# Substitutions at the interface of a nanobody and a rhodanese domain

The target is a rhodanese domain-containing protein from an Acidobacteriota bacterium. The site addressed here is mainly helical, with loop residues alongside, and mixes aromatic, aliphatic and charged side chains.

Target sequence: MPEIRQLSASEAAALIESDPTIERVDVRTEQEREIAAIAGFRLLDRKYHDQLRLLDRDTPIVFQCHHGIRSQHAAEYFRQQGFTTLYNLHGGIDAWSLVVDPSVPRY

Starting nanobody sequence: EVQLQESGGGLVQAGGSLRLSCAASGRGVSLYDFGWFRQAPGKEREFVAEIDYDGGSTYYADSVKGRFTISRDNAKNTVYLQMNSLKPEDTAVYYCAAKLFIFKEWEYWGQGTQVTVSS

The predicted pose of the binder on its target:
């Protein structure tokens, strides 16, 4: 099975800058997203899930949640759906706030 | 897609026990939450029990707490409902349901299995 690659917040920021077409998936709740969000990440609702399932299996996808646990499980789900280029933001939006963009609130 | 097949329903006397099974198939079913619902004639479908994908979080309707136990066997992709101390008001068609852990809405449903509890 393809490896799910762990990205530090700095590595994720660099990857997103180098490839702005990468799918950026927020695996949190609507309530959490109201508190804080990384620009360019889209909440994984039913509609977005269905759209992602239609993409080429080699489409690169970065998953993000609060601390990196839920997003790891989401990446495992998409791996089981046949996706081969999967990244997890290690430490989640919390690490992003500390390292990349301090204007993003912590909670 | 996820497909669900219930089994184990039947006729049982009040105070008895019954174990329902739900066989699940599909890609990624280990990351699905599963639930049991029931519908008596002329009534709306009601929640009975839920087990989350994370291997241990369970939830029960107040009317079944202490009597029913939901469990799952991920090696067999099978969900169980152990029903003890059955009452006539437990009589219903029982449905297995599934949703991906990230969603709140139940998406996939089985055909249902009849449970009849005689007094």
């Amino acid at each position: 099975m393809p490896e799910i690659r762990q990205l530090s917040a700095s590595e994720a920021a660099a990857l997103i800058e180098s490839d702005p077409t990468i799918e950026r998936v927020d695996v949190r709740t609507e309530q959490e997203r109201e508190i804080a969000a990384i620009a360019g990440f889209r909440l994984l609702d039913r509609k977005y899930h269905d759209q992602l399932r239609l993409l080429d299996r080699d489409t690169p996808i970065v998953f993000q949640c609060h601390h990196g646990i839920r997003s790891q499980h989401a990446a495992e789900y998409f791996r089981q759906q046949g996706f081969t280029t999967l990244y997890n933001l290690h430490g989640g939006i919390d690490a992003w706030s500390l390292v990349v963009d301090p204007s993003v609130p912590r909670y | 897609e996820v497909q669900l097949q219930e089994s184990g329903g039947g006729l049982v006397q009040a105070g008895g026990s019954l174990r329902l099974s739900c066989a699940a198939s599909g890609r990624g079913v280990s990351l699905y939450d599963f639930g049991w619902f029931r519908q008596a004639p002329g009534k709306e479908r009601e929640f009975v029990a839920e087990i989350d994908y994370d291997g241990g979080s369970t939830y029960y309707a107040d009317s079944v707490k202490g009597r029913f136990t939901i469990s799952r066997d991920n090696a067999k992709n099978t969900v169980y409902l152990q029903m003890n101390s059955l009452k006539p008001e437990d009589t219903a068609v029982y449905y297995c349901a599934a949703k991906l852990f990230i969603f709140k809405e139940w998406e996939y449903w089985g055909q249902g299995t009849q449970v009849t509890v005689s007094s």

Numbering runs sequentially along each chain and follows no antibody scheme. The target's helices contribute Arg46, His49, Arg70, His73, Ala74, Glu76, Tyr77 and Gln80 to the site, and its loops contribute Val27, Leu44 and Asp45. The starting binder meets this surface with all three complementarity-determining regions (CDRs).

All structures and changes in binding described here are computational predictions, untested in the laboratory. Each trial is compared with the parent, meaning the best design up to that point.

## 1. Leu31Phe

Leu31, in the binder's CDR1, lies against target Glu76 and Tyr77. Replacing it with phenylalanine is predicted to be strongly beneficial, and the variant becomes the parent. The ring keeps both contacts and reaches target Gln80, probably because a broad, flat side chain covers this helix face more fully. Elsewhere, binder Ile102 gains target Val27, while binder Arg27 loses a backbone hydrogen bond with target Gln81.

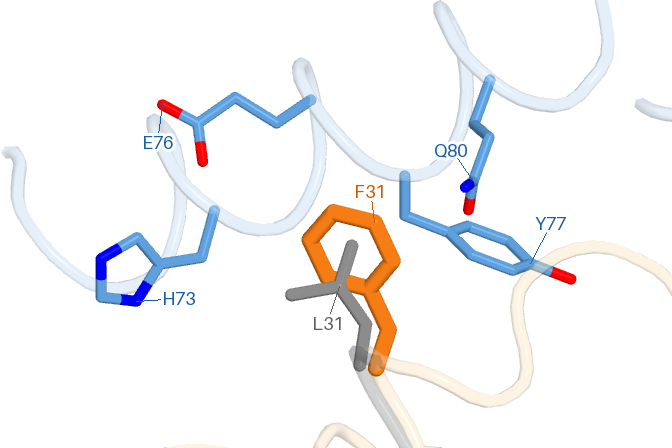
Leu31Phe beside target His73, Glu76, Tyr77 and Gln80, with the old side chain in gray, the new one in orange and target residues in blue. These views use one predicted model apiece and draw its polar contacts as dashes; the discussion ignores those that don't recur across predictions.

## 2. Leu100Asp

In CDR3, Leu100 rests on target Tyr77. With aspartate in its place, the modelled interface deteriorates severely, and the parent is retained. The variant cannot be placed reliably on the target. A likely explanation is that a short, charged side chain sheds water at considerable cost and offers the tyrosine ring little nonpolar surface.

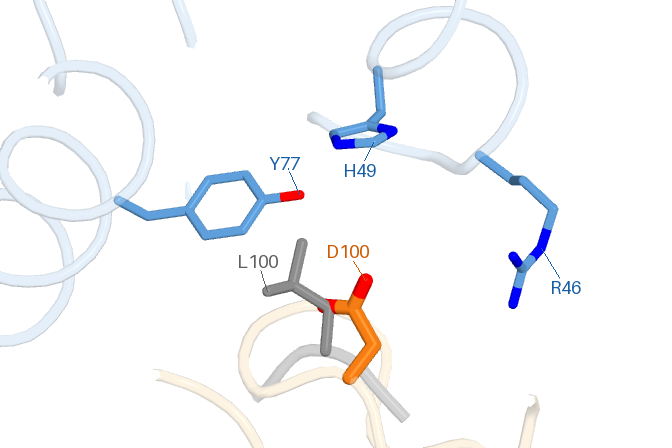
Leu100Asp with target Arg46, His49 and Tyr77.

## 3. Glu107Asp

Glu107 of CDR3 forms a salt bridge with target Arg46. Shortening it to aspartate is predicted to be neutral, so glutamate stays. Asp107 preserves the bridge and also lies against the arginine, which suggests that either length of acidic side chain can serve.

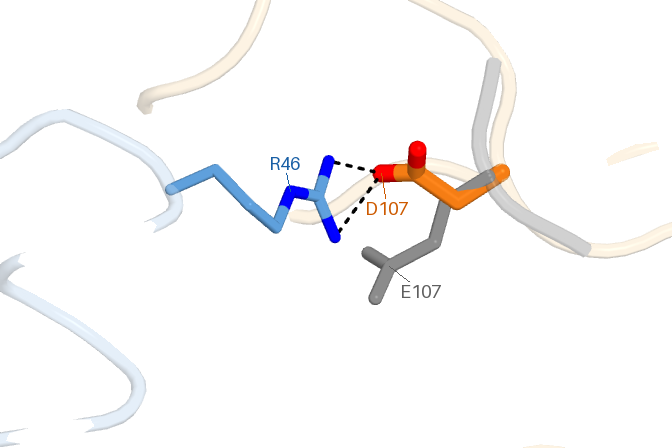
Glu107Asp with target Arg46.

## 4. Phe31Gln

Binder Phe31 covers target Glu76, Tyr77 and Gln80. Glutamine here is predicted to be highly deleterious and is discarded. No dependable binding arrangement emerges. Although the target offers polar side chains nearby, a flexible amide apparently cannot replace a hydrophobic surface beside Tyr77.

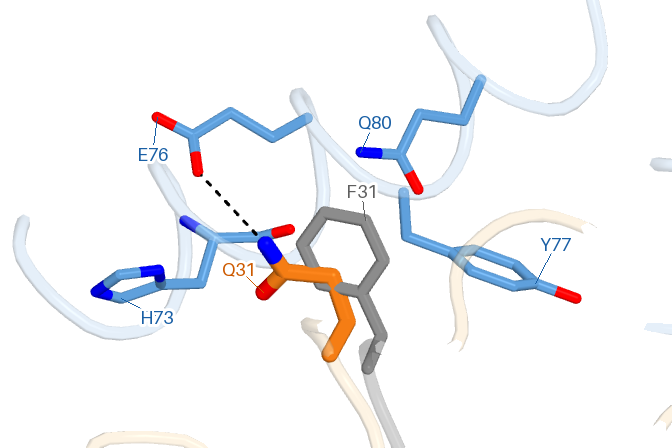
Phe31Gln with target His73, Glu76, Tyr77 and Gln80.

## 5. Phe103Tyr

Phe103, in CDR3, sits against target Asp45, Arg46 and His49, and tyrosine adds a hydroxyl to its ring. The modelled interface deteriorates sharply, leaving the parent unchanged. Tyr103 retains only Arg46, and the binder shifts. Its Phe31 moves from target Glu76 and Gln80 to His73 and Ala74, and its Glu1 loses a salt bridge with target Arg53. The hydroxyl may be hard to accommodate in the original orientation.

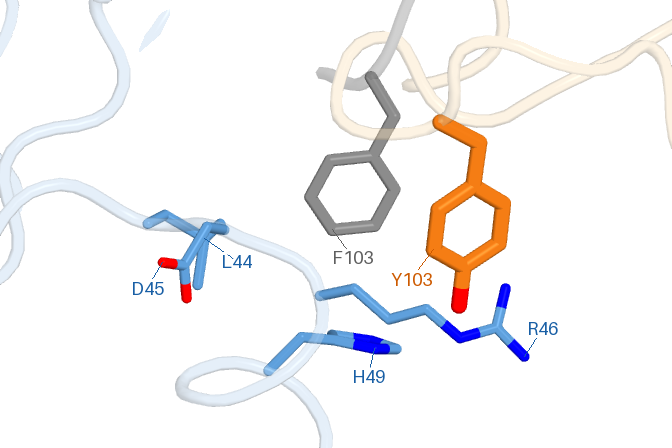
Phe103Tyr with target Leu44, Asp45, Arg46 and His49.

## 6. Phe101Glu

The CDR3 residue Phe101 contacts target His73 and Ala74. A large deleterious effect is predicted for glutamate, which is not carried forward. The complex no longer takes on a well-defined arrangement. Target Arg70 is nearby, but any attraction to it seems insufficient to offset removing a ring and setting a charge against alanine.

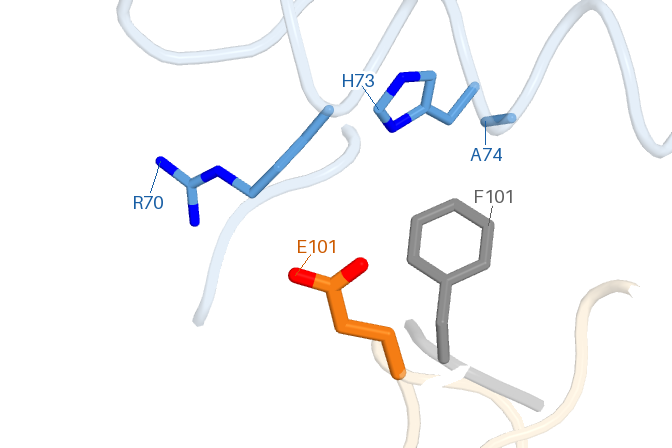
Phe101Glu, with the variant laid onto the parent's pose, beside target Arg70, His73 and Ala74.

## 7. Ile102Phe

Ile102 of CDR3 touches the target loop residues Val27 and Leu44. When it becomes phenylalanine, the modelled interface improves, and this design takes over as parent. Phe102 gives up Val27, keeps Leu44 and extends to target His49 and Tyr77, so the ring plausibly helps by bridging the loop and the helices. Binder Phe101 also gains target Arg70, although the salt bridge from binder Glu1 is lost.

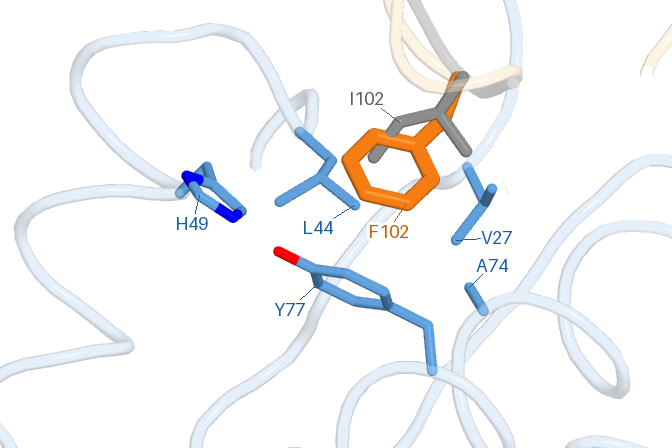
Ile102Phe with target Val27, Leu44, His49, Ala74 and Tyr77.

## 8. Phe103Leu

Leucine now replaces the binder ring that meets target Asp45, Arg46 and His49. The substitution is predicted to be deleterious, and Phe103 remains. Leu103 holds only Arg46, and the binder changes position, losing the hydrogen bond between its Tyr53 and target His73. As tyrosine also displaces the binder, the fit at position 103 appears to influence the orientation of the whole nanobody.

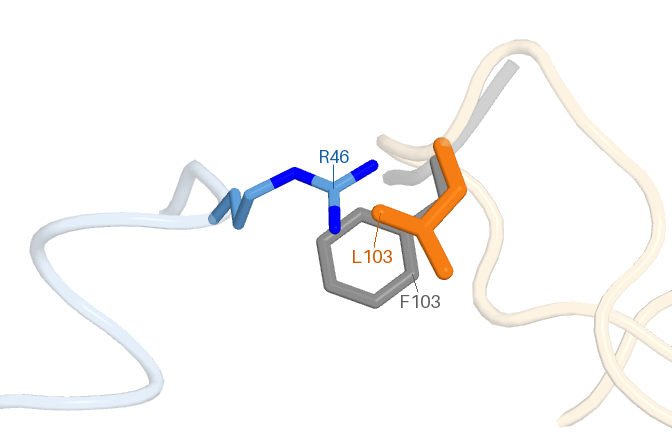
Phe103Leu beside target Arg46, with the old binder laid onto the new pose.

## 9. Phe102His

Binder Phe102 spans target Leu44, His49 and Tyr77. Histidine, a smaller and more polar ring, is predicted to be strongly deleterious and is not kept. His102 touches target Val27, Arg28 and Leu44 and hydrogen-bonds to the Leu44 backbone, but loses His49 and Tyr77. The new bond seemingly does not compensate for the lost nonpolar contact.

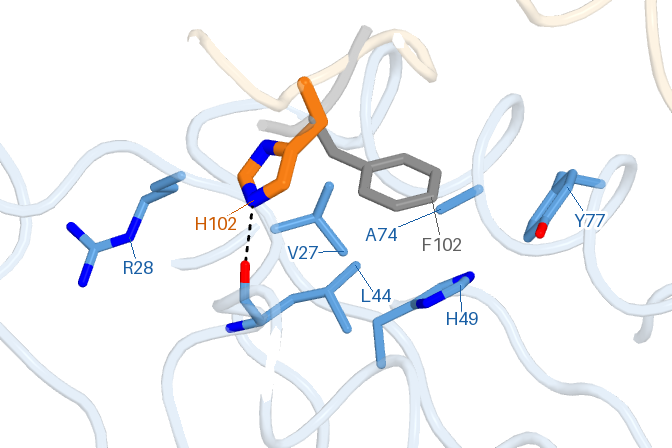
Phe102His with target Val27, Arg28, Leu44, His49, Ala74 and Tyr77.

## 10. Phe31Leu

In the present parent, Phe31 lies against target Glu76 and Tyr77. Restoring the original leucine causes the modelled interface to deteriorate, so phenylalanine is retained. Leu31 keeps Tyr77 but exchanges Glu76 for His73. Together with the first trial, this suggests that the ring's advantage holds with either isoleucine or phenylalanine at binder position 102.

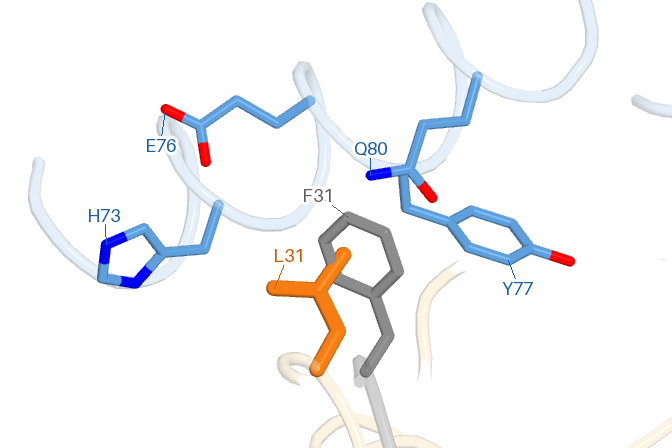
Phe31Leu with target His73, Glu76, Tyr77 and Gln80.

## 11. Phe31Met

Methionine is next placed at binder position 31, where the ring contacts target Glu76 and Tyr77. The prediction is markedly deleterious, and the parent stands. Met31 touches the same residues, and binder Glu1 even regains its salt bridge with target Arg53, so the contacts do not explain the loss. A flexible chain may simply fit less well than a rigid ring.

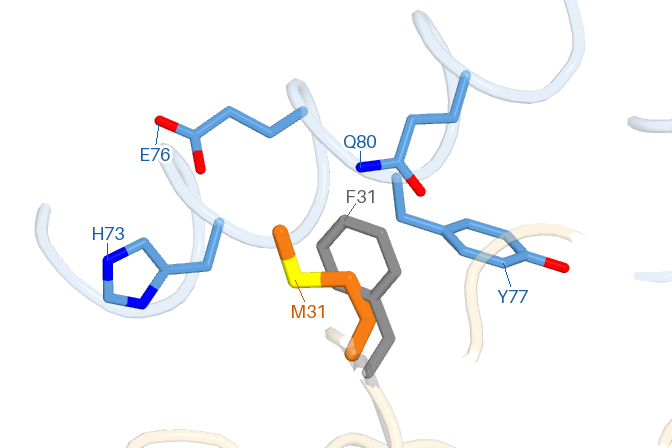
Phe31Met with target His73, Glu76, Tyr77 and Gln80.

## 12. Phe103Tyr with Phe102 present

Tyrosine is tried again at binder position 103, where phenylalanine still meets target Asp45, Arg46 and His49. The modelled interface deteriorates greatly, and the variant is set aside. As before, only Arg46 remains in contact and the binder shifts, this time breaking the hydrogen bond from its Tyr53 to target His73. The poor tolerance of the hydroxyl thus seems common to both parents.

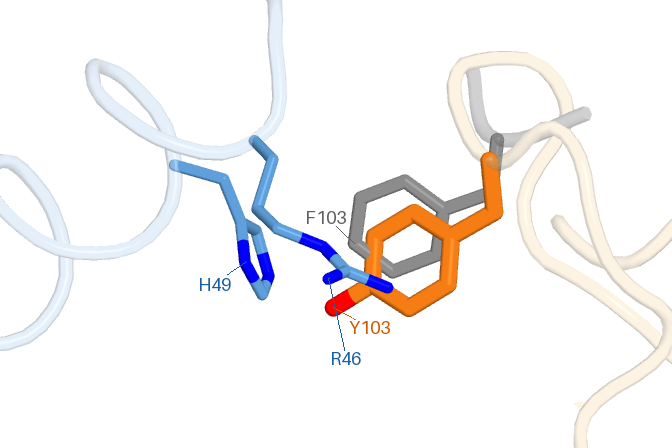
Phe103Tyr beside target Arg46 and His49, with the old binder laid onto the new pose.

## 13. Phe102Leu

This trial puts leucine in place of the binder ring touching target Leu44, His49 and Tyr77. It is predicted to be deleterious, though less so than histidine, and Phe102 stays. Leu102 contacts target Val27, Leu44, Ala74 and Tyr77 but misses His49, while binder Phe101 loses target Arg70. Of the residues tried here, only phenylalanine reaches His49, which may underlie its advantage.

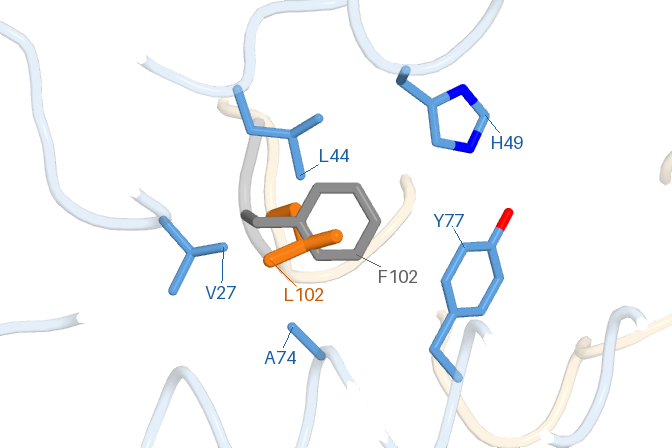
Phe102Leu with target Val27, Leu44, His49, Ala74 and Tyr77.

## 14. Ser30Arg, Asp52Ser and Phe103Leu

Neither Ser30 in CDR1 nor Asp52 in CDR2 has a stable target contact, whereas Phe103 meets target Asp45, Arg46 and His49. Together, the three substitutions are predicted to be beneficial, and all pass into the new parent. Binder Arg30 forms a salt bridge with target Glu76, Ser52 makes no lasting contact, and Leu103 holds target Asp45 and Arg46.

The new charge pair is a plausible contributor, but neither Ser30Arg nor Asp52Ser is tested alone. Since Phe103Leu by itself is predicted to harm the same parent, its companions presumably offset its cost or alter how it fits.

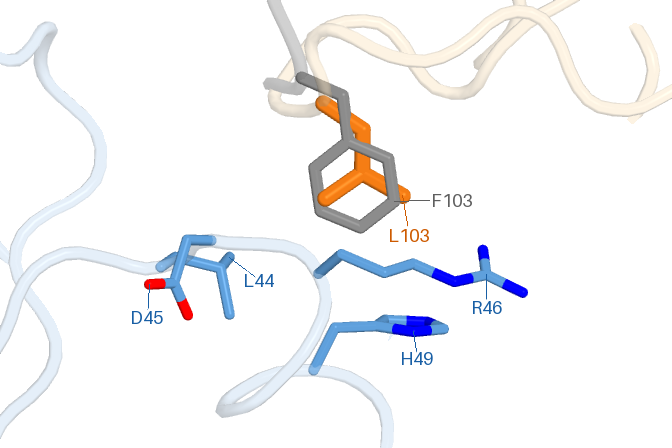
Phe103Leu with target Leu44, Asp45, Arg46 and His49.

## 15. Arg30Trp, Phe31Tyr and Phe101Leu

In the parent, Arg30 pairs with target Glu76, Phe31 covers target Glu76 and Tyr77, and Phe101 contacts target Val27, Arg70, His73 and Ala74. With all three replaced, the modelled interface deteriorates drastically, and none of the substitutions is adopted. The variant has no reliable placement on the target. The lost charge, the added hydroxyl and the smaller residue at 101 could each contribute, and their effects cannot be separated.

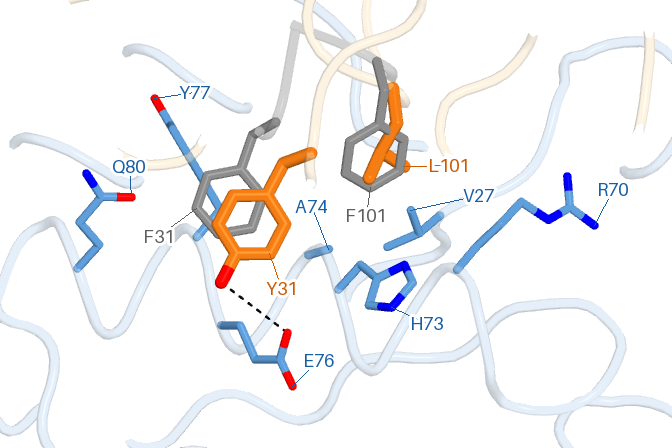
Phe31Tyr and Phe101Leu with target Val27, Arg70, His73, Ala74, Glu76, Tyr77 and Gln80.

## 16. Leu100Phe

Binder Leu100 now lies against target His49 and Tyr77. Phenylalanine is predicted to be deleterious here, so leucine is kept. Phe100 touches the same residues, leaving the result unexplained by contacts alone. The larger ring may fit awkwardly next to binder Phe102, which shares both partners.

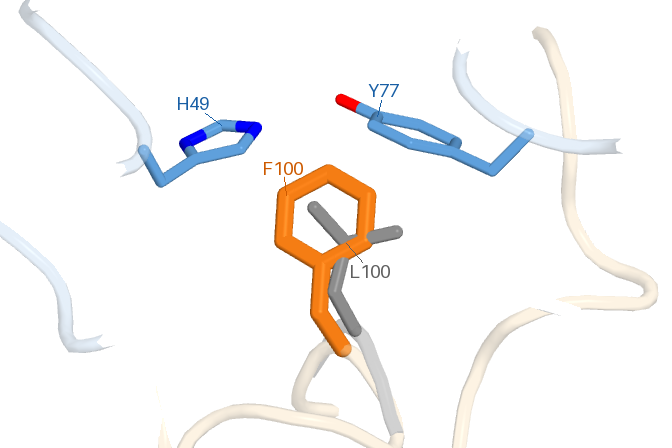
Leu100Phe with target His49 and Tyr77.

## The resulting design and the preferences of the site

The best design comes from trial 14 and carries Ser30Arg, Leu31Phe, Asp52Ser, Ile102Phe and Phe103Leu. Its interface is modelled with confidence and is predicted to be much better than that of the starting nanobody.

Final sequence: EVQLQESGGGLVQAGGSLRLSCAASGRGVRFYDFGWFRQAPGKEREFVAEISYDGGSTYYADSVKGRFTISRDNAKNTVYLQMNSLKPEDTAVYYCAAKLFFLKEWEYWGQGTQVTVSS

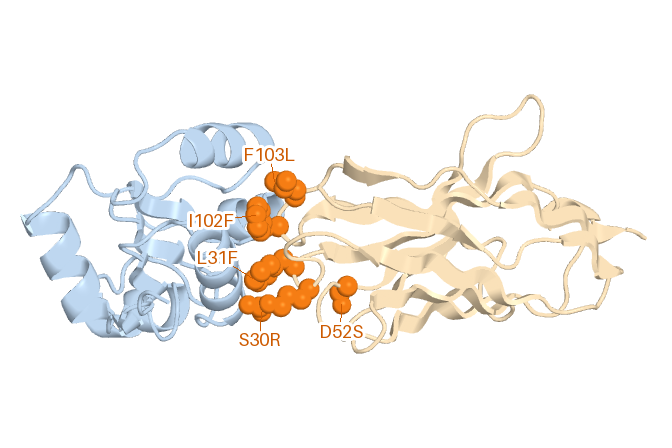
The final complex, with the target in pale blue, the binder in pale orange and side chains that differ from the start as orange spheres.

The predictions favor a hydrophobic cluster around target Tyr77, formed by phenylalanine at binder positions 31 and 102 and leucine at 100. Beside it, binder Phe101 covers target His73 and Ala74, although its only isolated comparison is with glutamate. Position 103, facing target Asp45 and Arg46, favors phenylalanine among single substitutions, while leucine succeeds only in company with Arg30 and Ser52.

Polar contacts surround this cluster. Either acidic residue at binder position 107 pairs with target Arg46, and the favored design also pairs its Arg30 with target Glu76. Its Tyr53 hydrogen-bonds to target His73 and its Arg27 to the backbone of target Gln80, though neither position is varied.

The predictions disfavor acidic residues at binder positions 100 and 101, glutamine or methionine at 31, histidine at 102 and tyrosine at 103. Hydrophobicity alone is not sufficient, since leucine falls short of phenylalanine at 31 and 102, whereas phenylalanine falls short of leucine at 100.